Shaping an antibody interface against a bacterial glyoxalase

The target is a bacterial glyoxalase, possibly a single domain of the full protein. Its binding site combines a helical stretch bearing charged side chains and a leucine with a largely hydrophobic strand that runs into a polar loop.

Target sequence: MSGIVFFKTKELEELKEYYLKKVECKMWMDQGDCCILQNGNFLFGFCTRENVETQGMITFYYNEKGEVDRFYEKFRDTADEKPRDNPKYPIYHFFSKDPEGRIVEFQYFYNL

The binder is an antibody Fv, with the starting sequence: VH: EVTLKESGPALVKPTQTLTLTCTFSGFSVSTDLPGFGWIRQPPGKALEWLANIYLSDYKHYNPSLKNRLTISKDTSKNQVVLTMTNMDPVDTATYYCARLDRRGFDVWGQGTMVTVSS VL: DIQMTQSPSSLSASVGDRVTITCLASEDIYDLLAWYQQKPGKAPKLLIYAADELESGVPSRFSGSGSGTDYTLTISSLQPEDFATYYCQQYFKSPWTFGGGTKVEIK

Predicted complex (target, then binder):
């Protein structure tokens, strides 16, 4: 059993392509005016609505440090900085934004 | 067992309105997350997608036909209905209804042949 | 609209042959591609979804592969019941579109 996080959007088609292409998610379910995407066991979705929800952060984590570097190469044009160690937490990560400005993080946890 | 069956007239005159009904059984629209679609196939030709209707009642039409198509469902009767206005001989085809889930059109009706001629 | 170009449009093959059918999308469809089999006078039957996932009850001699714009259906050892027309279909972007079909005939 799992859960799904949803966000309201005005750019559903652009978001679908972004998360499928750049983030390499899979389509879990398309409901026309909503879709649910999958990355591993994580489900998250977007629904077309009058207002947009961009607060918060979507974090994708990977079992290998090299995956973070690989995603950084795909996101060079939109990433804020190169991947780096965090000074407080045992993670290696970088940030970008989706087409509506939601913060997206790509990270590796040391010692999992 | 999941089944779908199309029904409607076999012959329609040009300019008339076609109404097709898809009757389904073996699953419940209220408890499953299926959509339904209509697809047609002219004799000897490729398949053409017409419209989808989702559990939410969201409707999605082929843009080239959207002014002529209306899709609806009646869950109390286990039916999905397609209406197509201003029929023309080029609309002669077998019309299929199909169940849509996350795996595409996974269950199809047997189809109903509609001929449009004077 | 996303154009789906199938090749070949027809082929002749013998029982036991390896058959390969290709489907080219006019733009990336992110593996949101299905393959259908249609026998004369019958409705299409779903074989493959998500480019490479085999639908339940479909024989393992059928397989799908590809990514981006280039997709392939393979029948590893053709059987008598496999003589049919095969269609690809993208379900990434509206309008959903089918390929023109590939008719597989007995040689």
């Amino acid at each position: 059993m799992s859960g799904i996080v949803f966000f309201k959007t005005k750019e559903l088609e652009e978001l679908k392509e972004y998360y499928l292409k750049k983030v390499e998610c899979k389509m879990w379910m398309d409901q026309g005016d909503c879709c649910i995407l999958q990355n591993g066991n994580f489900l998250f979705g977007f629904c077309t609505r009058e207002n947009v929800e961009t607060q918060g952060m979507i974090t994708f984590y990977y079992n290998e440090k090299g995956e973070v570097d690989r995603f950084y190469e795909k996101f060079r044009d939109t990433a804020d900085e190169k991947p780096r160690d965090n000074p407080k937490y045992p993670i290696y990560h970088f940030f970008s934004k989706d087409p509506e400005g939601r913060i997206v993080e790509f990270q590796y946890f040391y010692n999992l | 067992e999941v089944t779908l069956k199309e029904s409607g007239p076999a012959l329609v005159k040009p300019t008339q309105t076609l109404t097709l009904t898809c009757t389904f059984s073996g699953f419940s629209v209220s408890t499953d997350l299926p959509g339904f679609g209509w697809i047609r196939q002219p004799p000897g030709k490729a398949l053409e997608w017409l419209a989808n209707i989702y559990l939410s009642d969201y409707k999605h039409y082929n843009p080239s036909l959207k002014n002529r198509l209306t899709i609806s469902k009646d869950t109390s009767k286990n039916q999905v209905v397609l209406t197509m206005t201003n029929m023309d001989p080029v609309d002669t085809a077998t019309y299929y209804c199909a169940r849509l889930d996350r795996r595409g059109f996974d269950v199809w009706g047997q189809g109903t042949m509609v001929t449009v001629s004077s | 609209d996303i154009q789906m170009t199938q090749s070949p449009s027809s082929l002749s093959a013998s029982v036991g042959d390896r058959v390969t059918i290709t489907c080219l999308a006019s733009e990336d469809i992110y593996d949101l591609l299905a393959w259908y089999q249609q026998k004369p006078g019958k409705a299409p039957k779903l074989l493959i979804y998500a480019a490479d996932e085999l639908e339940s009850g479909v024989p393992s001699r059928f397989s799908g592969s590809g990514s981006g714009t280039d997709y392939t259906l393979t029948i590893s050892s053709l059987q008598p019941e496999d003589f049919a027309t095969y269609y690809c279909q993208q379900y990434f972007k509206s309008p959903w579109t089918f390929g023109g079909g590939t008719k597989v005939e007995i040689k």

Residues are numbered sequentially along each chain, and binder residues are marked heavy or light. All complexes are computed models, and the binding outcomes drawn from them are predictions rather than measurements. Each mutant is made from, and compared with, the best design so far, called the template.

At the outset, heavy Leu33, heavy Arg102 and light Leu32 cover the target strand from Met27 to Met29. Heavy Tyr54 and Tyr58 meet the target loop from Gln31 to Asp33, while light Tyr30 and Phe92 face the target helix at Lys16, Glu17, Leu20 and Lys21.

The first mutant has glutamate in place of heavy Tyr58, tyrosine in place of light Leu32 and tryptophan in place of light Phe92. It scores far below the template. The original residues lie against the target's loop, strand and helix respectively, and the mutant cannot be placed reliably. An acid near target Asp33 may be repelled, and the larger side chains may be crowded, but these effects cannot be separated.

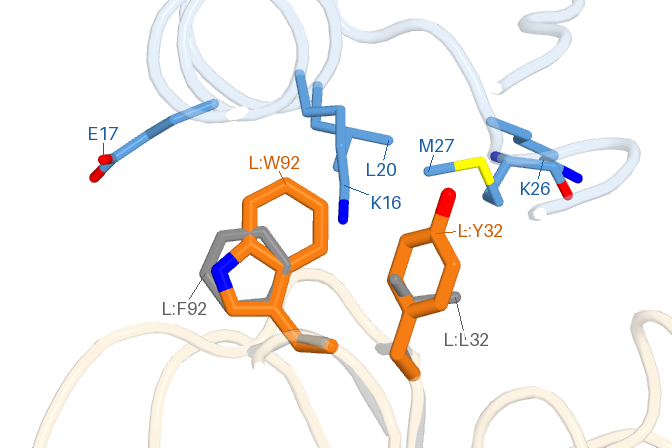
Tryptophan in place of light Phe92 and tyrosine in place of light Leu32 are overlaid on the template pose, with old side chains gray, new ones orange, and target Lys16, Glu17, Leu20 and Met27 blue. These views use one predicted model apiece and draw its polar contacts as dashes; the discussion ignores those that don't recur across predictions.

With tyrosine in place of heavy Leu33, asparagine in place of heavy Tyr54 and serine in place of light Tyr30, predicted binding is much weaker. In the template, the leucine touches target Met29 and the tyrosines cover parts of the loop and helix. No dependable arrangement emerges for the mutant, so lost ring surface and crowding at the methionine are only possible causes.

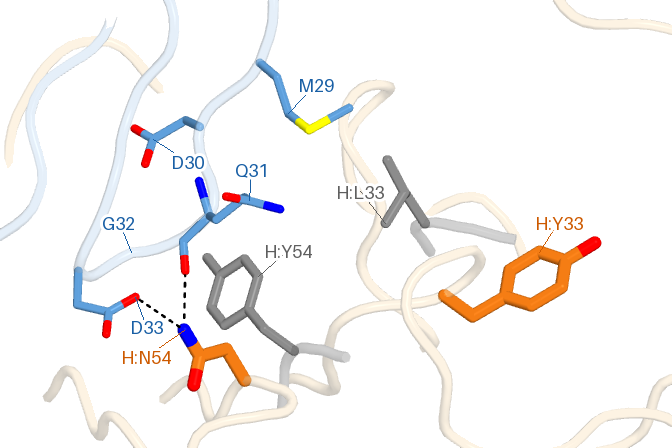
Asparagine in place of heavy Tyr54 and tyrosine in place of heavy Leu33 appear beside target Met29 through Asp33.

Proline in place of heavy Arg102, arginine in place of light Tyr30 and tryptophan in place of light Phe92 together make the modelled interface deteriorate sharply. Heavy Arg102 normally hydrogen-bonds to the backbone of target Trp28, and proline has no donor to offer. The new light-chain arginine might also be repelled by target Lys21, although the mutant's contacts are too uncertain to tell.

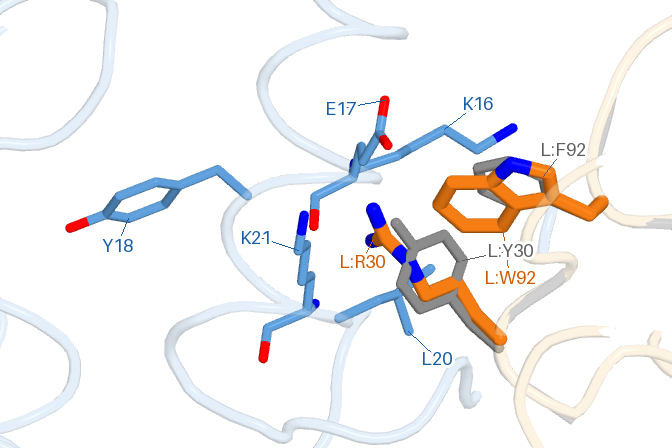
Tryptophan in place of light Phe92 and arginine in place of light Tyr30 are overlaid on the template pose near target Lys16, Glu17, Leu20 and Lys21.

A mutant with glutamate in place of heavy Leu33, isoleucine in place of heavy Ser56 and histidine in place of light Tyr30 scores far below the template. Its position on the target is unresolved. Judging from the old contacts, polarity may be mismatched, since a charge arrives beside hydrophobic target Met29 and a hydrocarbon replaces the serine that grazes target Asp33.

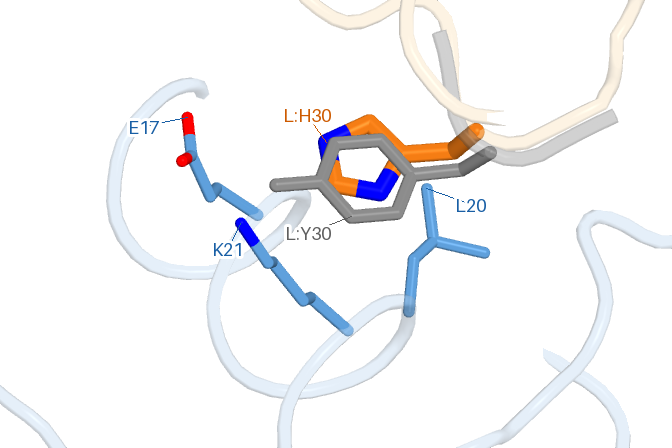
Histidine in place of light Tyr30 is shown with target Glu17, Leu20 and Lys21.

Isoleucine in place of heavy Leu33, lysine in place of heavy Arg102 and histidine in place of light Tyr30 give weaker predicted binding. These substitutions broadly preserve chemical character, yet they yield no trustworthy pose. Lysine may not reproduce the arginine's hydrogen bond to target Trp28, and histidine may fall short of target Glu17, which the tyrosine hydrogen-bonds to.

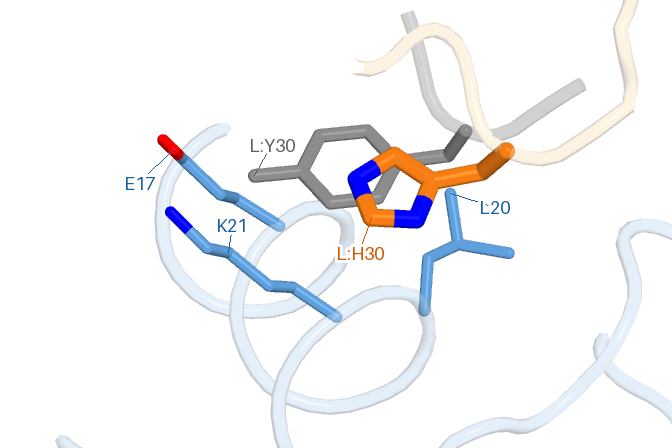
Target Glu17, Leu20 and Lys21 are drawn around histidine in place of light Tyr30.

With phenylalanine in place of heavy Tyr54, alanine in place of light Tyr30 and leucine in place of light Phe92, the modelled interface improves. Heavy Phe54 keeps the ring contact with target Gln31 and Gly32. The smaller light-chain residues only skim the helix, giving up the hydrogen bonds to target Glu17 and Lys16. Meanwhile, light Glu27 gains a salt bridge with target Lys21, and light Asp28 rests against that lysine and forms a backbone hydrogen bond with it. Removing bulk plausibly lets this light-chain loop settle around the lysine, though no single substitution can take the credit. All three are carried forward in the new template.

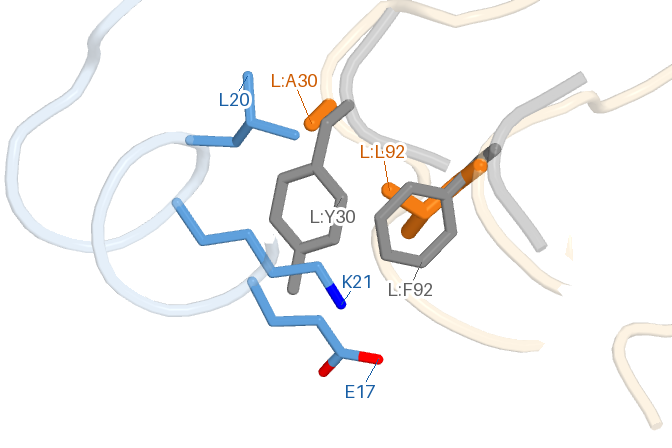
Leucine in place of light Phe92 and alanine in place of light Tyr30 are shown with target Glu17, Leu20 and Lys21.

Arginine in place of heavy Tyr58 makes predicted binding much weaker. The tyrosine lies across target Gly32 and Asp33, whereas the mutant has no well-defined placement. A positive charge might seem a natural partner for the aspartate, but the result suggests that a rigid, flat surface matters more here.

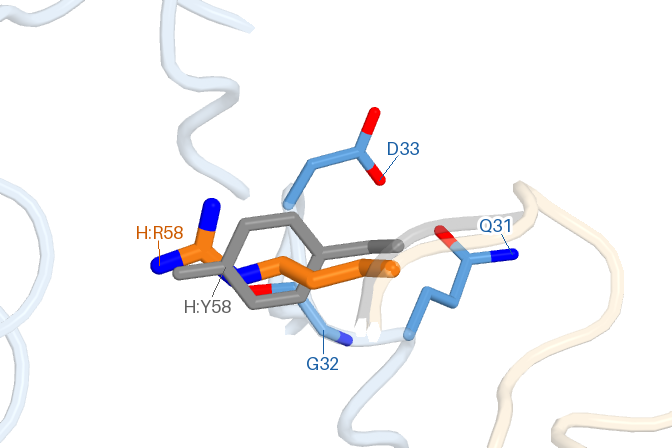
Arginine in place of heavy Tyr58 appears beside target Gln31, Gly32 and Asp33.

The mutant with leucine in place of heavy Phe54 scores far below the template. The ring's contact with target Gln31 and Gly32 gives way to an uncertain arrangement. Glycine leaves the backbone exposed, and an aromatic face probably fits that shallow surface better than a branched side chain does.

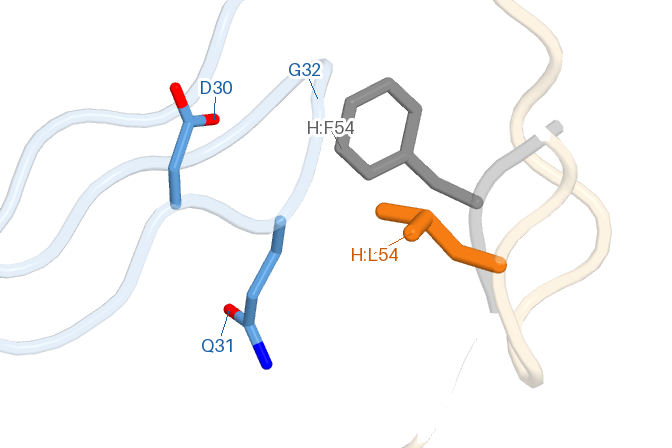
Leucine in place of heavy Phe54 is drawn with target Asp30, Gln31 and Gly32.

Tyrosine in place of heavy Phe54, glutamine in place of heavy Arg102 and alanine in place of light Tyr91 leave predicted binding about the same. The restored tyrosine covers the same loop residues as phenylalanine. Glutamine loses the arginine's contacts with target Trp28, but stays against target Met29 and hydrogen-bonds to the backbone of target Asp30. Light position 91 has no persistent contact in either form, and light Ala30 sits more firmly against target Leu20. One backbone bond may compensate for the other, although opposing effects could be hidden in the combination. The template is retained.

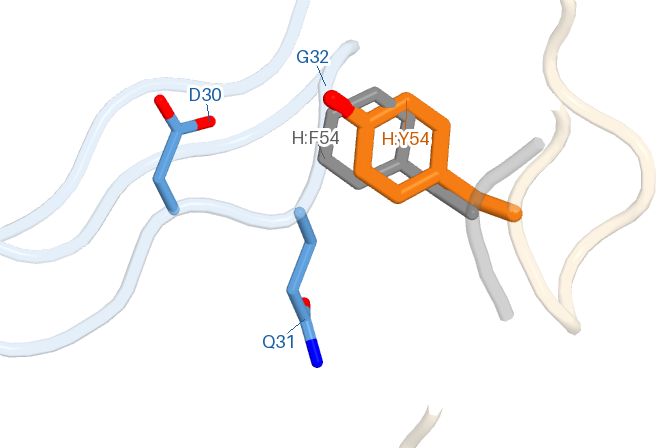
Tyrosine in place of heavy Phe54 is shown near target Asp30, Gln31 and Gly32.

With tyrosine in place of light Asp28, the modelled interface deteriorates greatly. The aspartate leans on target Lys21 and shares a backbone hydrogen bond with it, but the mutant's contacts cannot be assigned. A small acidic residue probably suits the lysine or supports the shape of the binder loop in a way that a bulky ring cannot.

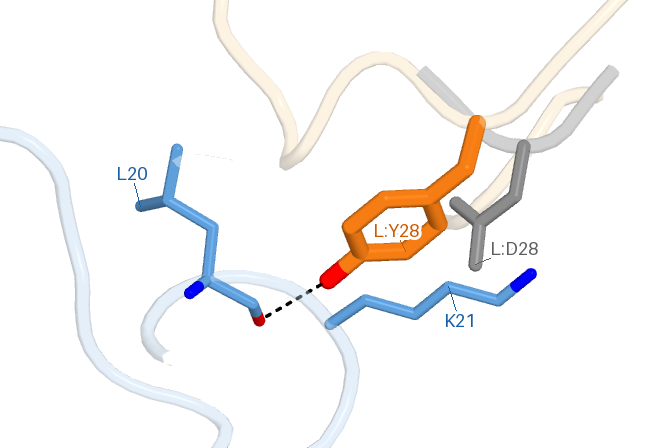
Tyrosine in place of light Asp28 appears with target Leu20 and Lys21.

Leucine in place of heavy Tyr58 scores below the template. It still touches target Gly32 and Asp33, and light Ala30 even makes closer contact with target Leu20, so the contacts alone do not explain the decline. Leucine may supply enough nonpolar surface to hold the pose, unlike arginine, while matching the loop less well than a ring.

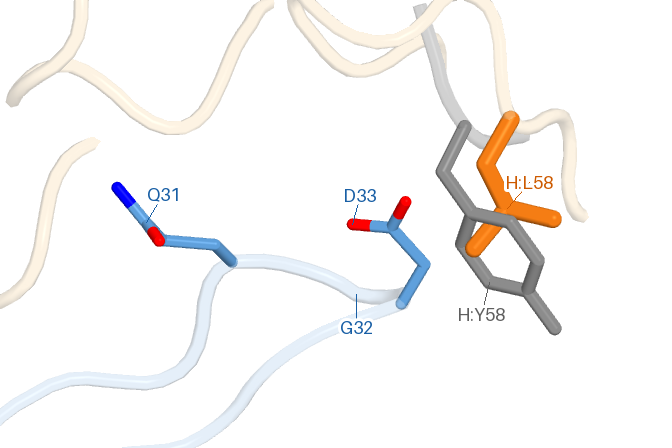
Target Gln31, Gly32 and Asp33 are drawn beside leucine in place of heavy Tyr58.

Isoleucine in place of heavy Tyr58, glutamate in place of heavy Arg102 and phenylalanine in place of light Leu32 give much weaker predicted binding. The mutant removes a ring from the target loop, reverses the charge beside target Trp28 and Met29, and adds bulk at target Met27. Its binding geometry is unclear. The single substitutions at heavy position 58 make the lost ring a likely contributor, without clearing the other changes.

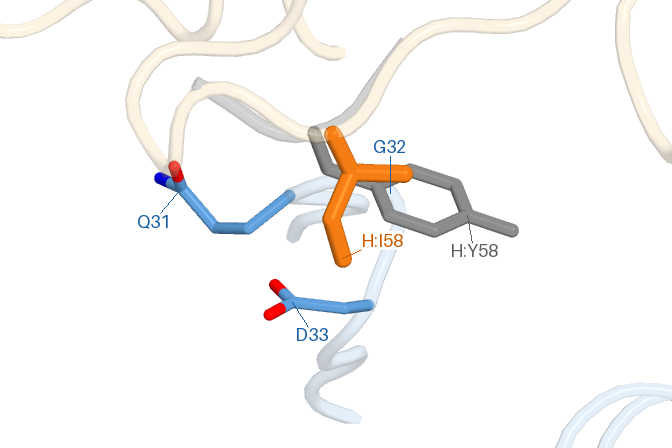
Isoleucine in place of heavy Tyr58 is overlaid on the template pose beside target Gln31, Gly32 and Asp33.

With asparagine in place of heavy Ser56, the modelled interface deteriorates. Serine only brushes target Gln31 and Asp33, whereas asparagine hydrogen-bonds to the aspartate. Across the interface, however, the salt bridge between light Glu27 and target Lys21 disappears. The longer side chain may shift the antibody enough to trade a valuable distant interaction for a local one.

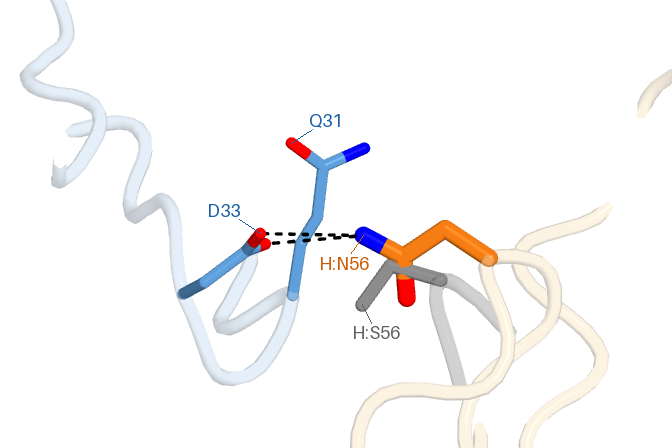
Asparagine in place of heavy Ser56 is shown with target Gln31 and Asp33.

Valine in place of heavy Pro34 makes predicted binding stronger. Proline has no lasting contact with the target, while valine rests against target Met29. Its compact hydrophobic branch suits the flexible methionine, and release from proline's backbone constraint may also help. This mutant becomes the template.

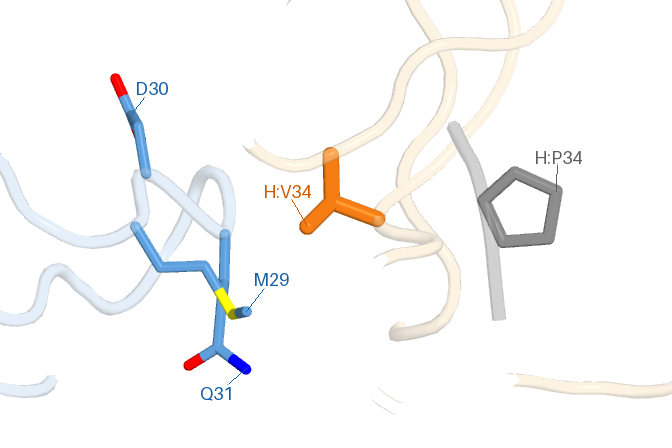
Valine in place of heavy Pro34 appears beside target Met29, Asp30 and Gln31.

Glycine in place of heavy Asp101 scores roughly level with the template. Neither residue touches the target consistently, which may be why removing the charge matters little. The substitution is not carried forward.

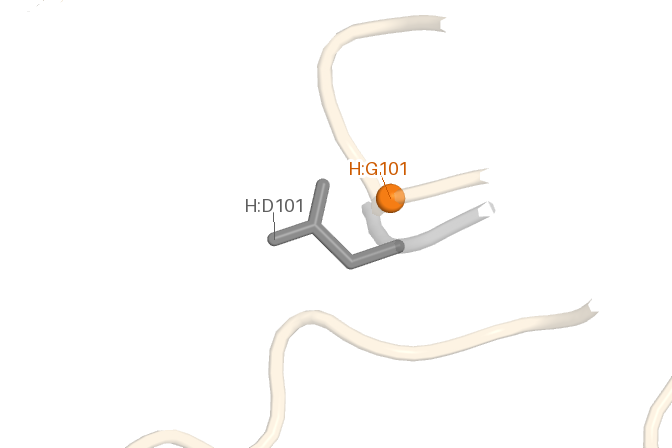
Glycine in place of heavy Asp101 is shown with no target residue close enough to draw.

The best design overall carries heavy Val34 and Phe54 with light Ala30 and Leu92, and its sequence is: VH: EVTLKESGPALVKPTQTLTLTCTFSGFSVSTDLVGFGWIRQPPGKALEWLANIFLSDYKHYNPSLKNRLTISKDTSKNQVVLTMTNMDPVDTATYYCARLDRRGFDVWGQGTMVTVSS VL: DIQMTQSPSSLSASVGDRVTITCLASEDIADLLAWYQQKPGKAPKLLIYAADELESGVPSRFSGSGSGTDYTLTISSLQPEDFATYYCQQYLKSPWTFGGGTKVEIK

Its predicted binding is much stronger than that of the starting design, though the interface is modelled with only moderate confidence. In this model, heavy Ser56 hydrogen-bonds to target Asp33, and heavy Arg102 lies along target Trp28 and Met29 without its earlier backbone bond. Light Lys93 forms a salt bridge with target Glu17. Light Glu27 keeps its bridge to target Lys21, at the possible cost of approaching the like charge of target Glu17.

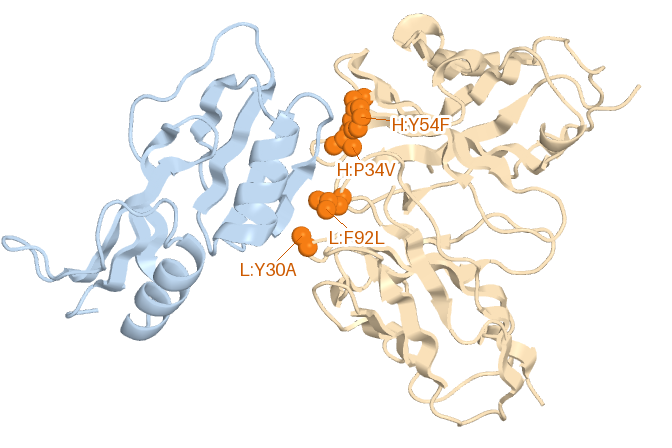
The whole final complex is shown with the target pale blue, the binder pale orange and the side chains that differ from the start as orange spheres.

At the target loop, the predictions favor aromatic rings at heavy positions 54 and 58, with a small serine at heavy 56. At the strand, they favor nonpolar contact from heavy Val34 and light Leu32 to the methionines, supported by arginine, or perhaps glutamine, at heavy 102. At the helix, they favor complementary charges, with light Glu27 and Asp28 at target Lys21 and light Lys93 at target Glu17, alongside smaller side chains at light 30 and 92, whose benefit is seen only in combination. They argue against replacing either heavy-chain ring with an aliphatic residue, putting a charge at heavy 58 or bulk at light 28, and gaining a local hydrogen bond at the expense of the salt bridge to target Lys21.